The target is the enamine deaminase RidA from unclassified Candidatus Rokubacteria.

Target sequence: MTIKAHQDLPPPSAPYAQVVRAGNLVFVSGAVGRDRKGHIVKNDIQAQFRQAIENTRIALEAVGAKPEHVVRVTLYLLDMRQKSALDKLRDDFFGPDWPAAVAIGVTALASPDYLVEMDAIAVIG

Starting minibinder sequence: SSEYEEDLEMYKKEWSDPEIDEEYLIQLLKKAKNPKSEEERAFKQALAEVLRKRGVDVEAILQ

In silico complex, binder last:
Amino acid sequence: MTIKAHQDLPPPSAPYAQVVRAGNLVFVSGAVGRDRKGHIVKNDIQAQFRQAIENTRIALEAVGAKPEHVVRVTLYLLDMRQKSALDKLRDDFFGPDWPAAVAIGVTALASPDYLVEMDAIAVIG
Amino acid sequence: SSEYEEDLEMYKKEWSDPEIDEEYLIQLLKKAKNPKSEEERAFKQALAEVLRKRGVDVEAILQ
Repeated sequence: MTIKAHQDLPPPSAPYAQVVRAGNLVFVSGAVGRDRKGHIVKNDIQAQFRQAIENTRIALEAVGAKPEHVVRVTLYLLDMRQKSALDKLRDDFFGPDWPAAVAIGVTALASPDYLVEMDAIAVIG
Repeated sequence: SSEYEEDLEMYKKEWSDPEIDEEYLIQLLKKAKNPKSEEERAFKQALAEVLRKRGVDVEAILQ
């Protein structure tokens, strides 16, 4: 099952899938802080991460997954000094069964407006 | 092909909401200038058609 454009996710930014489910495996494309209308709160990493989390939740639900099915998360940050500001939001979303995780500092994301991006892999069942 | 037309109509539908941020759509068109597949061509064409309907000077963007 491949979802290229979900109405509650940001409009497609490129011709790639927003989420793919292959059997029990779910791959969520990198979620950024844009809402379904393409709006982003510039210069506010927590607001962007709240939206990226919401976009991830929507993508998971679209293919029958839940946050508890996530087994792997990668966070991409322009400024690693800001990572601790995201810890509570991340912990609240994933709950007690924390996925395998990494946070990586990068020199750029796809737009200069993006401060954080998150991708996720889930396993259902 | 019928796949091209389906992709074109899907993208046009997704971007047709007038509340979608026009600056965002313009950014996407700038990145899509040089398509390399039929799906990328449909993506670019849909963006161009939606932005033209809004009165944006698409030719200036694609220059």

All structures and binding outcomes here are computed predictions, not measurements.

Does swapping the binder's Gln27 to Glu make it bind more tightly than the starting design?

Prediction: No, about as tightly. The starting design has no reliably modelled position on the target. In the mutant, Glu27 on helix 2 forms a salt bridge with target Arg34 and a hydrogen bond to Ser111, but these bring no clear gain. The starting design remains the baseline.

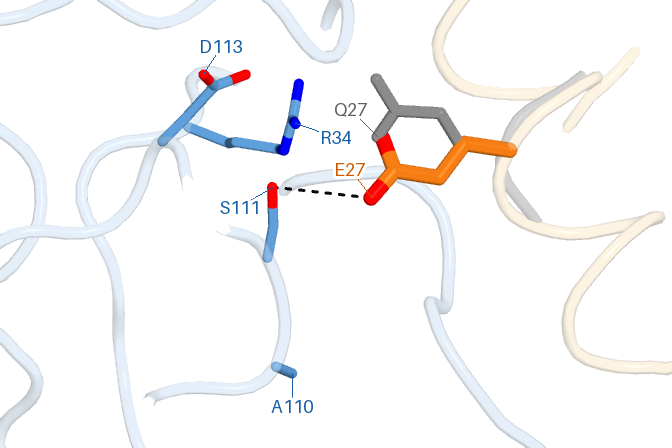
Gln27 to Glu near target Arg34 and Ser111, with the old side chain gray, the new one orange and target residues blue. In every panel, a dashed line is a polar contact in that particular model; only those that persist from model to model count as bonds in the text.

Following Gln27 to Leu, how does the binder compare with the baseline?

Prediction: It binds comparably. With a hydrophobic side chain here, the binder still finds no dependable placement, and Gln27 stays.

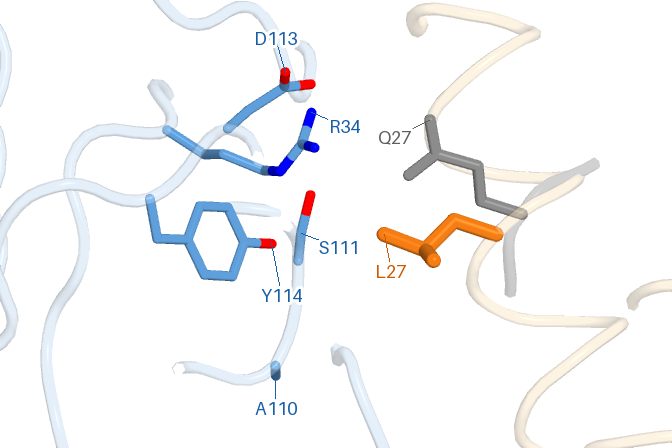
Gln27 to Leu, with target Arg34, Ser111 and Tyr114.

What does Met10 to Phe mean for binding?

Prediction: Improvement. The binder now takes a defined position, with Phe10 on helix 1 resting against target Lys4 and Ala5. A rigid ring probably offers these residues a better packing surface than flexible methionine does. This mutant becomes the baseline.

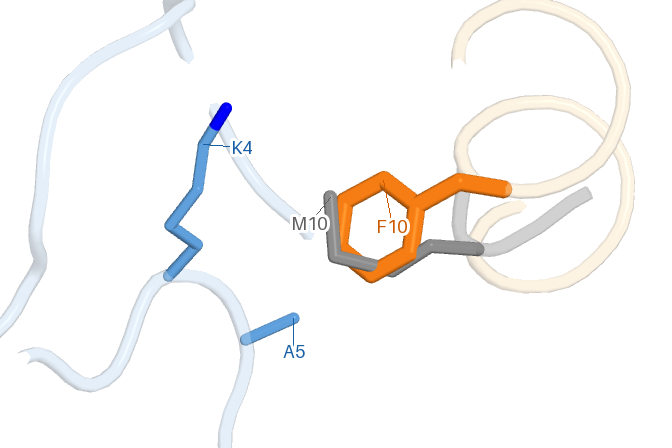
Met10 to Phe, beside target Lys4 and Ala5.

What happens if we combine Phe10 to Met with Asp21 to Glu?

Prediction: Binding gets much weaker. In the baseline, the binder's loop residue Asp21 makes a backbone-to-backbone hydrogen bond with target Lys37 and touches Gly38 and His39. The mutant cannot be placed reliably. Giving up Phe10 could account for that alone, so the effect of Glu21 is unclear.

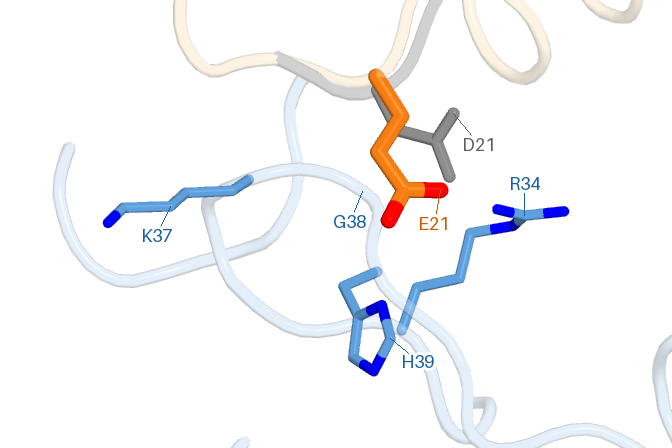
Asp21 to Glu, with target Lys37, Gly38 and His39.

Phe10 to Glu with Tyr24 to Gln: keep or toss?

Prediction: Toss; binding worsens sharply. Tyr24 on helix 2 hydrogen-bonds to the backbone of target Pro11 and nestles against Pro11, Arg34 and Gly38. With both rings replaced by polar side chains, no convincing complex emerges. Lost packing is a likely cause, though neither swap can be singled out.

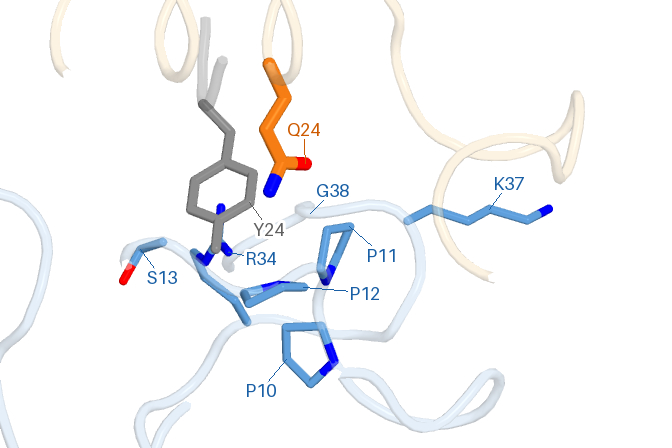
Tyr24 to Gln, among target Pro11, Arg34 and Gly38.

Does pairing Ile20 to Asp with Tyr24 to Asp impair binding?

Prediction: Yes, severely. The binder's loop residue Ile20, like Tyr24, lies against target Pro11. Two short, charged side chains probably cover that nonpolar ring poorly, and the binder's position becomes uncertain.

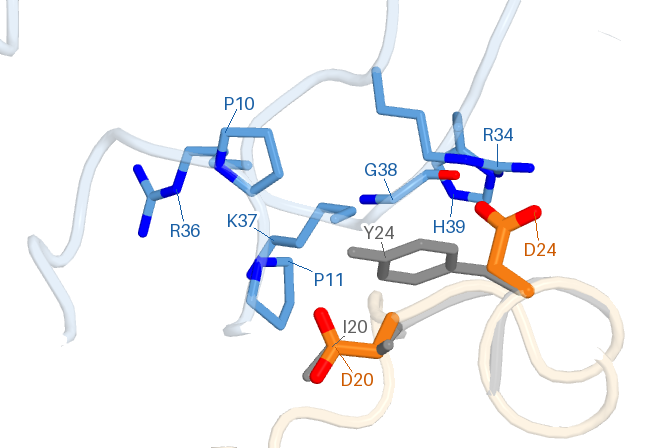
Ile20 to Asp and Tyr24 to Asp, overlaid on the baseline's pose near target Pro11, Arg34 and Lys37.

Does the Glu19 to Arg mutant bind more tightly than the baseline?

Prediction: No, far less tightly. Glu19, in the binder's loop, lies along target Lys37 and forms a salt bridge with it. Arginine presumably turns that attraction into repulsion, and the mutant has no settled placement.

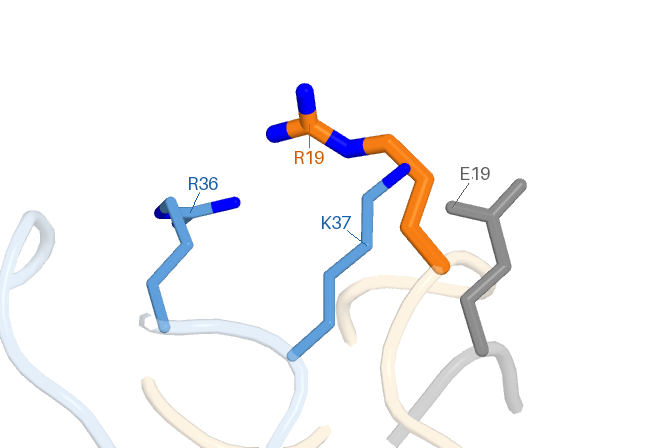
Glu19 to Arg, beside target Arg36 and Lys37.

After Glu14 to Gln and Tyr24 to Glu, how does binding compare?

Prediction: It is much worse than the baseline's. Glu14 on helix 1 touches target Ala5 and Pro12 before the swaps, and afterward the complex cannot be modelled with confidence. Losing the Tyr24 ring is again a plausible cause, but Gln14 may contribute.

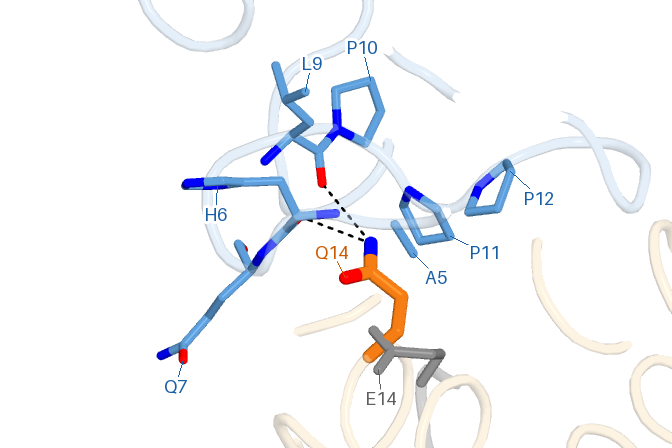
Glu14 to Gln, with target Ala5, Pro11 and Pro12.

In brief, what comes of Glu14 to Ala together with Leu28 to Val?

Prediction: A large improvement. The binder's Ala14 keeps the contact with target Pro12 but gives up Ala5, while Val28 on helix 2 meets target Ser13 as leucine did. Elsewhere, binder Trp15 and Phe43 gain packing against target Pro12, and binder Asp17 against target Lys37. Smaller side chains may let the binder settle closer, though the credit cannot be divided. Both swaps enter the baseline.

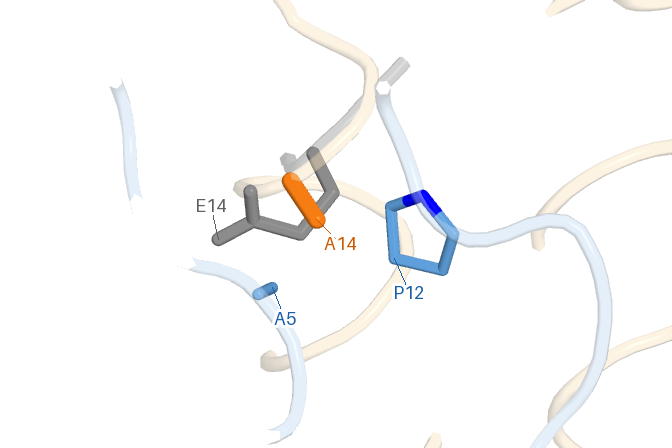
Glu14 to Ala, beside target Ala5 and Pro12.

What happens to binding if we go with Val58 to Thr?

Prediction: It is roughly unchanged. Neither side chain at this helix 4 position makes a lasting contact with the target, which probably explains the indifference. Val58 stays.

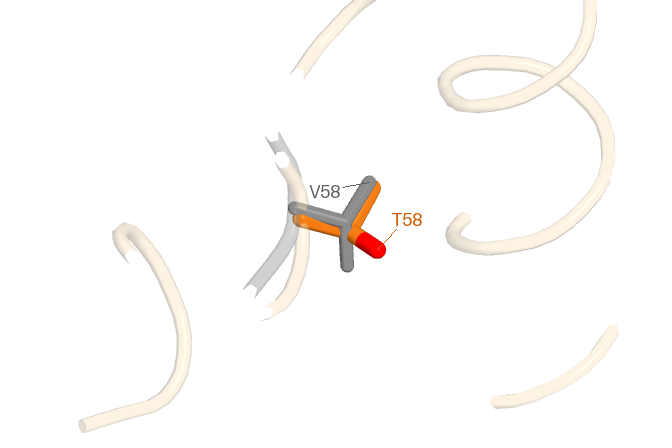
Val58 to Thr, with no target residue near enough to show.

Glu23 to Met: keep or toss?

Prediction: Toss; binding falls steeply. Glu23 on helix 2 forms a salt bridge with target Lys42, whereas uncharged methionine finds no steady partner. Binder Asp17 also loses its packing against target Lys37. The charge pair with Lys42 appears to be an important anchor.

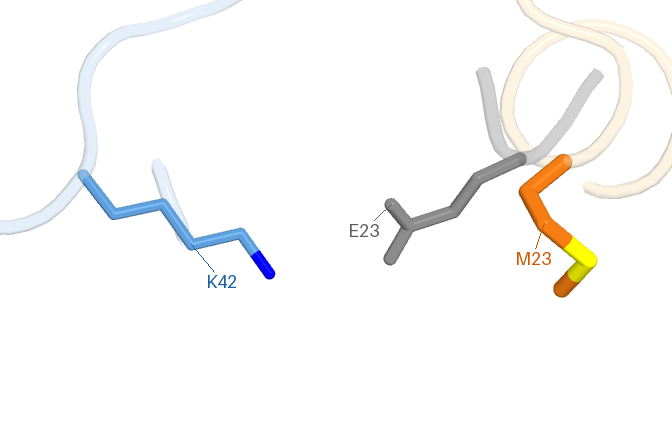
Glu23 to Met, beside target Lys42.

Does Phe10 to Gln impair binding?

Prediction: Yes, it does. Glutamine still touches target Ala5 but no longer Lys4, supporting the idea that a broad ring suits this spot. Binder Asp17 shifts its salt bridge from target Lys37 to Arg36, and binder Gln27 loses its hydrogen bond to target Arg34. New packing between binder Trp15 and target Pro11 does not appear to compensate.

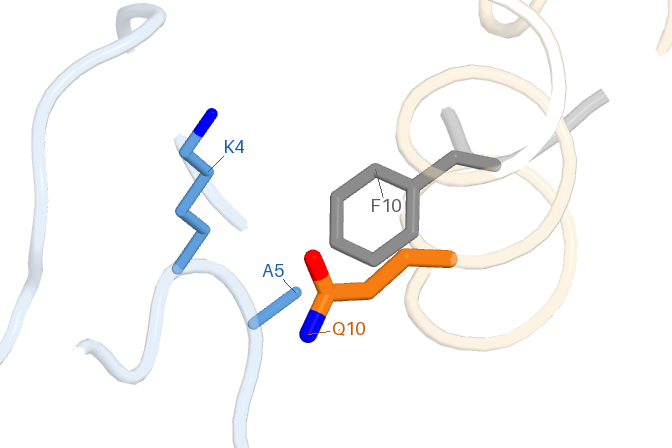
Phe10 to Gln, with target Lys4 and Ala5.

Does the Tyr24 to Ile mutant hold the target more tightly than the baseline?

Prediction: No, much less tightly. Changing Tyr24 alone is enough to leave the binder without a reliable position. Hydrophobicity seems insufficient here: isoleucine lacks both the ring that spans target Pro11, Arg34 and Gly38 and a hydroxyl to bond with the Pro11 backbone.

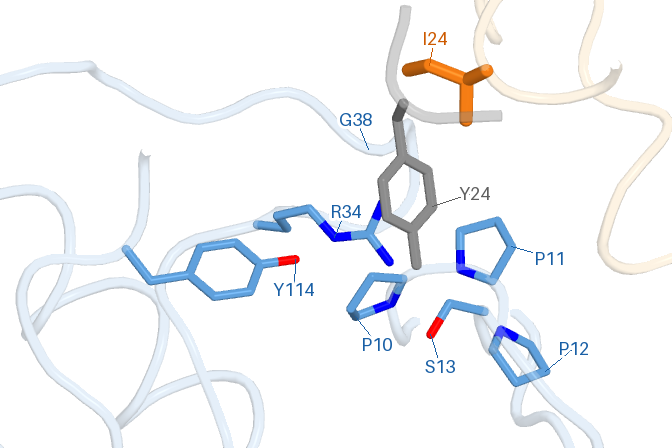
Tyr24 to Ile, among target Pro11, Arg34 and Gly38.

Following Glu39 to Arg, how does the binder compare with the baseline?

Prediction: It binds worse. Either side chain at this helix 3 position touches target Pro15, but arginine replaces a salt bridge to target Lys4 with a nearby like charge. Binder Asp7 picks up a salt bridge to that lysine, apparently too little to offset the change, and binder Asp17 no longer rests against target Lys37.

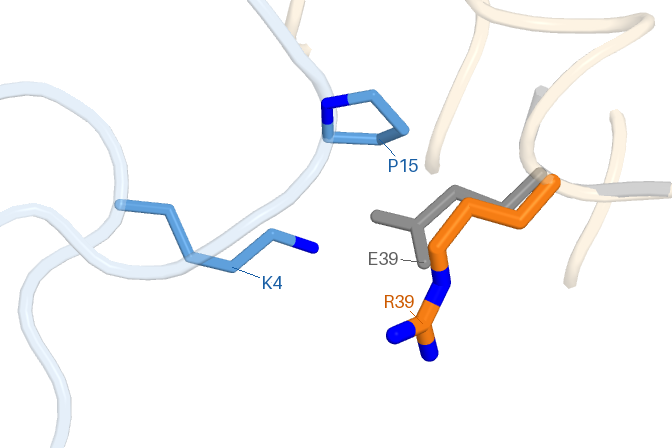
Glu39 to Arg, near target Lys4 and Pro15.

In brief, what is the consequence of Glu19 to Asp plus Phe43 to Trp?

Prediction: A large decline. The shorter Asp19 still touches target Lys37 but loses the salt bridge. On helix 3, Phe43 covers target Pro12, Ser13, Ala14 and Pro15, whereas the bulkier tryptophan misses Pro12. Among other shifts, binder Tyr11 comes away from both prolines. Either swap, or both, could be responsible.

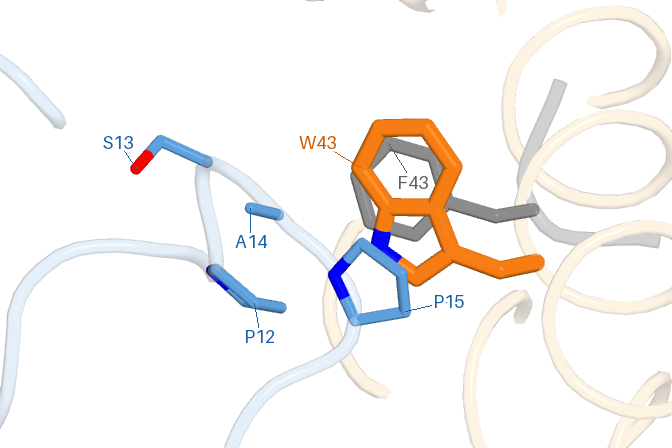
Phe43 to Trp, along target Pro12 through Pro15.

What happens if we go with Phe43 to Val?

Prediction: Binding gets much weaker. Of that same target stretch, valine reaches only Pro15. Binder Glu40 gains a contact with this proline too, but the small side chain probably leaves too much of the loop uncovered.

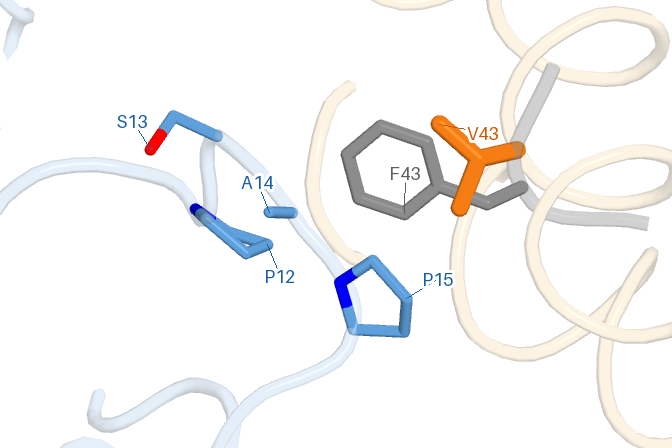
Phe43 to Val, with target Pro12, Ser13, Ala14 and Pro15.

Ile20 to Glu: keep or toss?

Prediction: Toss; binding worsens. In this baseline, Ile20 touches both target Pro11 and Lys37. Glutamate keeps only Pro11 despite the lysine's opposite charge, suggesting that this position calls for nonpolar packing. Binder Tyr11, Asp17 and Gln27 lose contacts as well.

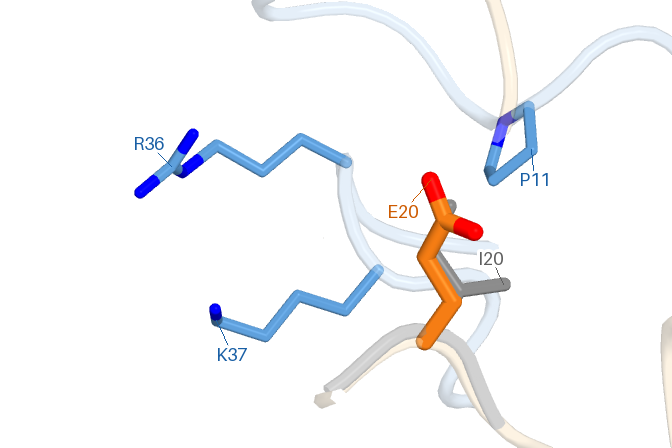
Ile20 to Glu, near target Pro11 and Lys37.

Does Trp15 to His impair binding?

Prediction: No, it improves binding. Histidine on helix 1 preserves tryptophan's packing against target Pro12 and the hydrogen bond to its backbone, and adds contact with Pro11. The smaller ring may fit the proline pair more snugly. Binder Asp17 loses its packing against target Lys37 here too, so that contact seems dispensable. His15 joins the baseline.

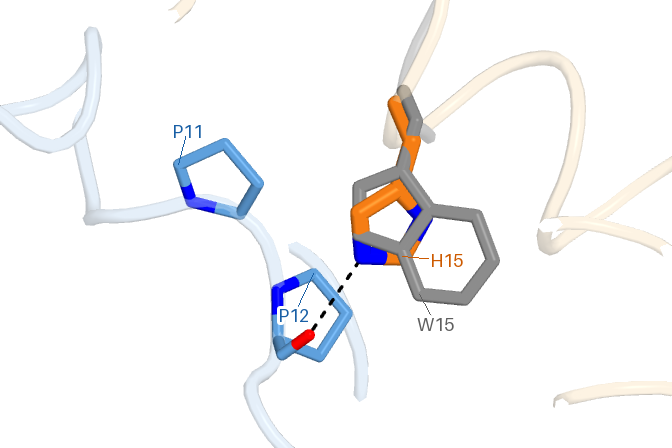
Trp15 to His, beside target Pro11 and Pro12.

Does the mutant with Asp21 to Thr and Tyr24 to Ser bind more tightly than the baseline?

Prediction: No, far less tightly. Thr21 retains the backbone hydrogen bond with target Lys37 but loses His39. Ser24 gives up target Pro11 and only grazes Arg34, Lys37 and Gly38. The binder shifts, and its Gln27 loses the hydrogen bond to target Arg34. The earlier isoleucine result points to the missing tyrosine, although Thr21 may share the blame.

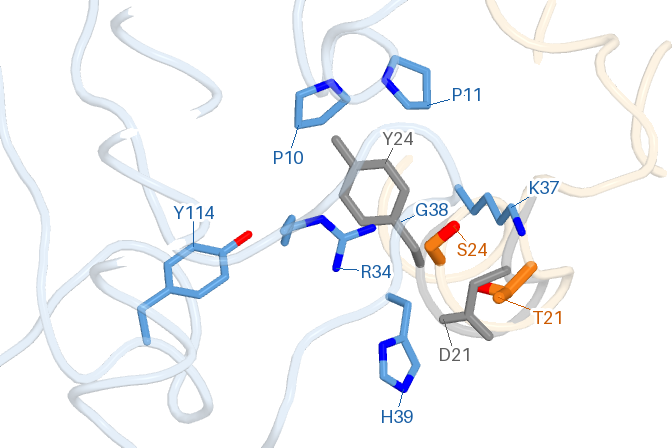
Asp21 to Thr and Tyr24 to Ser, with target Pro11, Arg34, Lys37 and His39.

Which design comes out best overall?

Prediction: The one carrying Met10 to Phe, Glu14 to Ala, Trp15 to His and Leu28 to Val. It has a confidently modelled interface and is expected to bind far better than the start.

Final sequence: SSEYEEDLEFYKKAHSDPEIDEEYLIQVLKKAKNPKSEEERAFKQALAEVLRKRGVDVEAILQ

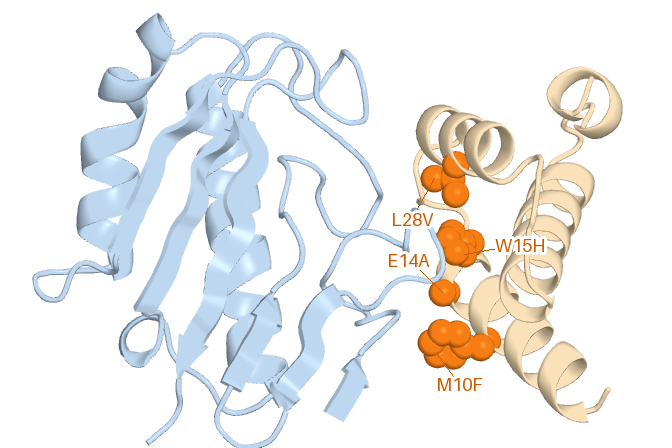
The final complex, with the target pale blue, the binder pale orange and side chains that differ from the start as orange spheres.

What does this target want from a binder?

The predictions favor well-sized rings against the target's loops, especially the proline-rich stretch from Pro11 to Pro15. On the binder, that means Tyr24 to pack and hydrogen-bond at target Pro11, Phe43 to cover target Pro12 through Pro15, and a compact His15 at the proline pair. Binder Phe10 adds a ring against target Lys4 and Ala5, and nonpolar Ile20 spans target Pro11 and Lys37. The binder's smaller Ala14 and Val28 are favored as a pair.

Around this packing, the predictions favor glutamates facing lysines: binder Glu19, Glu23 and Glu39 with target Lys37, Lys42 and Lys4, respectively. They argue against reversing the charge at binder positions 19 or 39, removing it at 23, adding an acid at 20, or giving up the rings at 10, 24 and 43.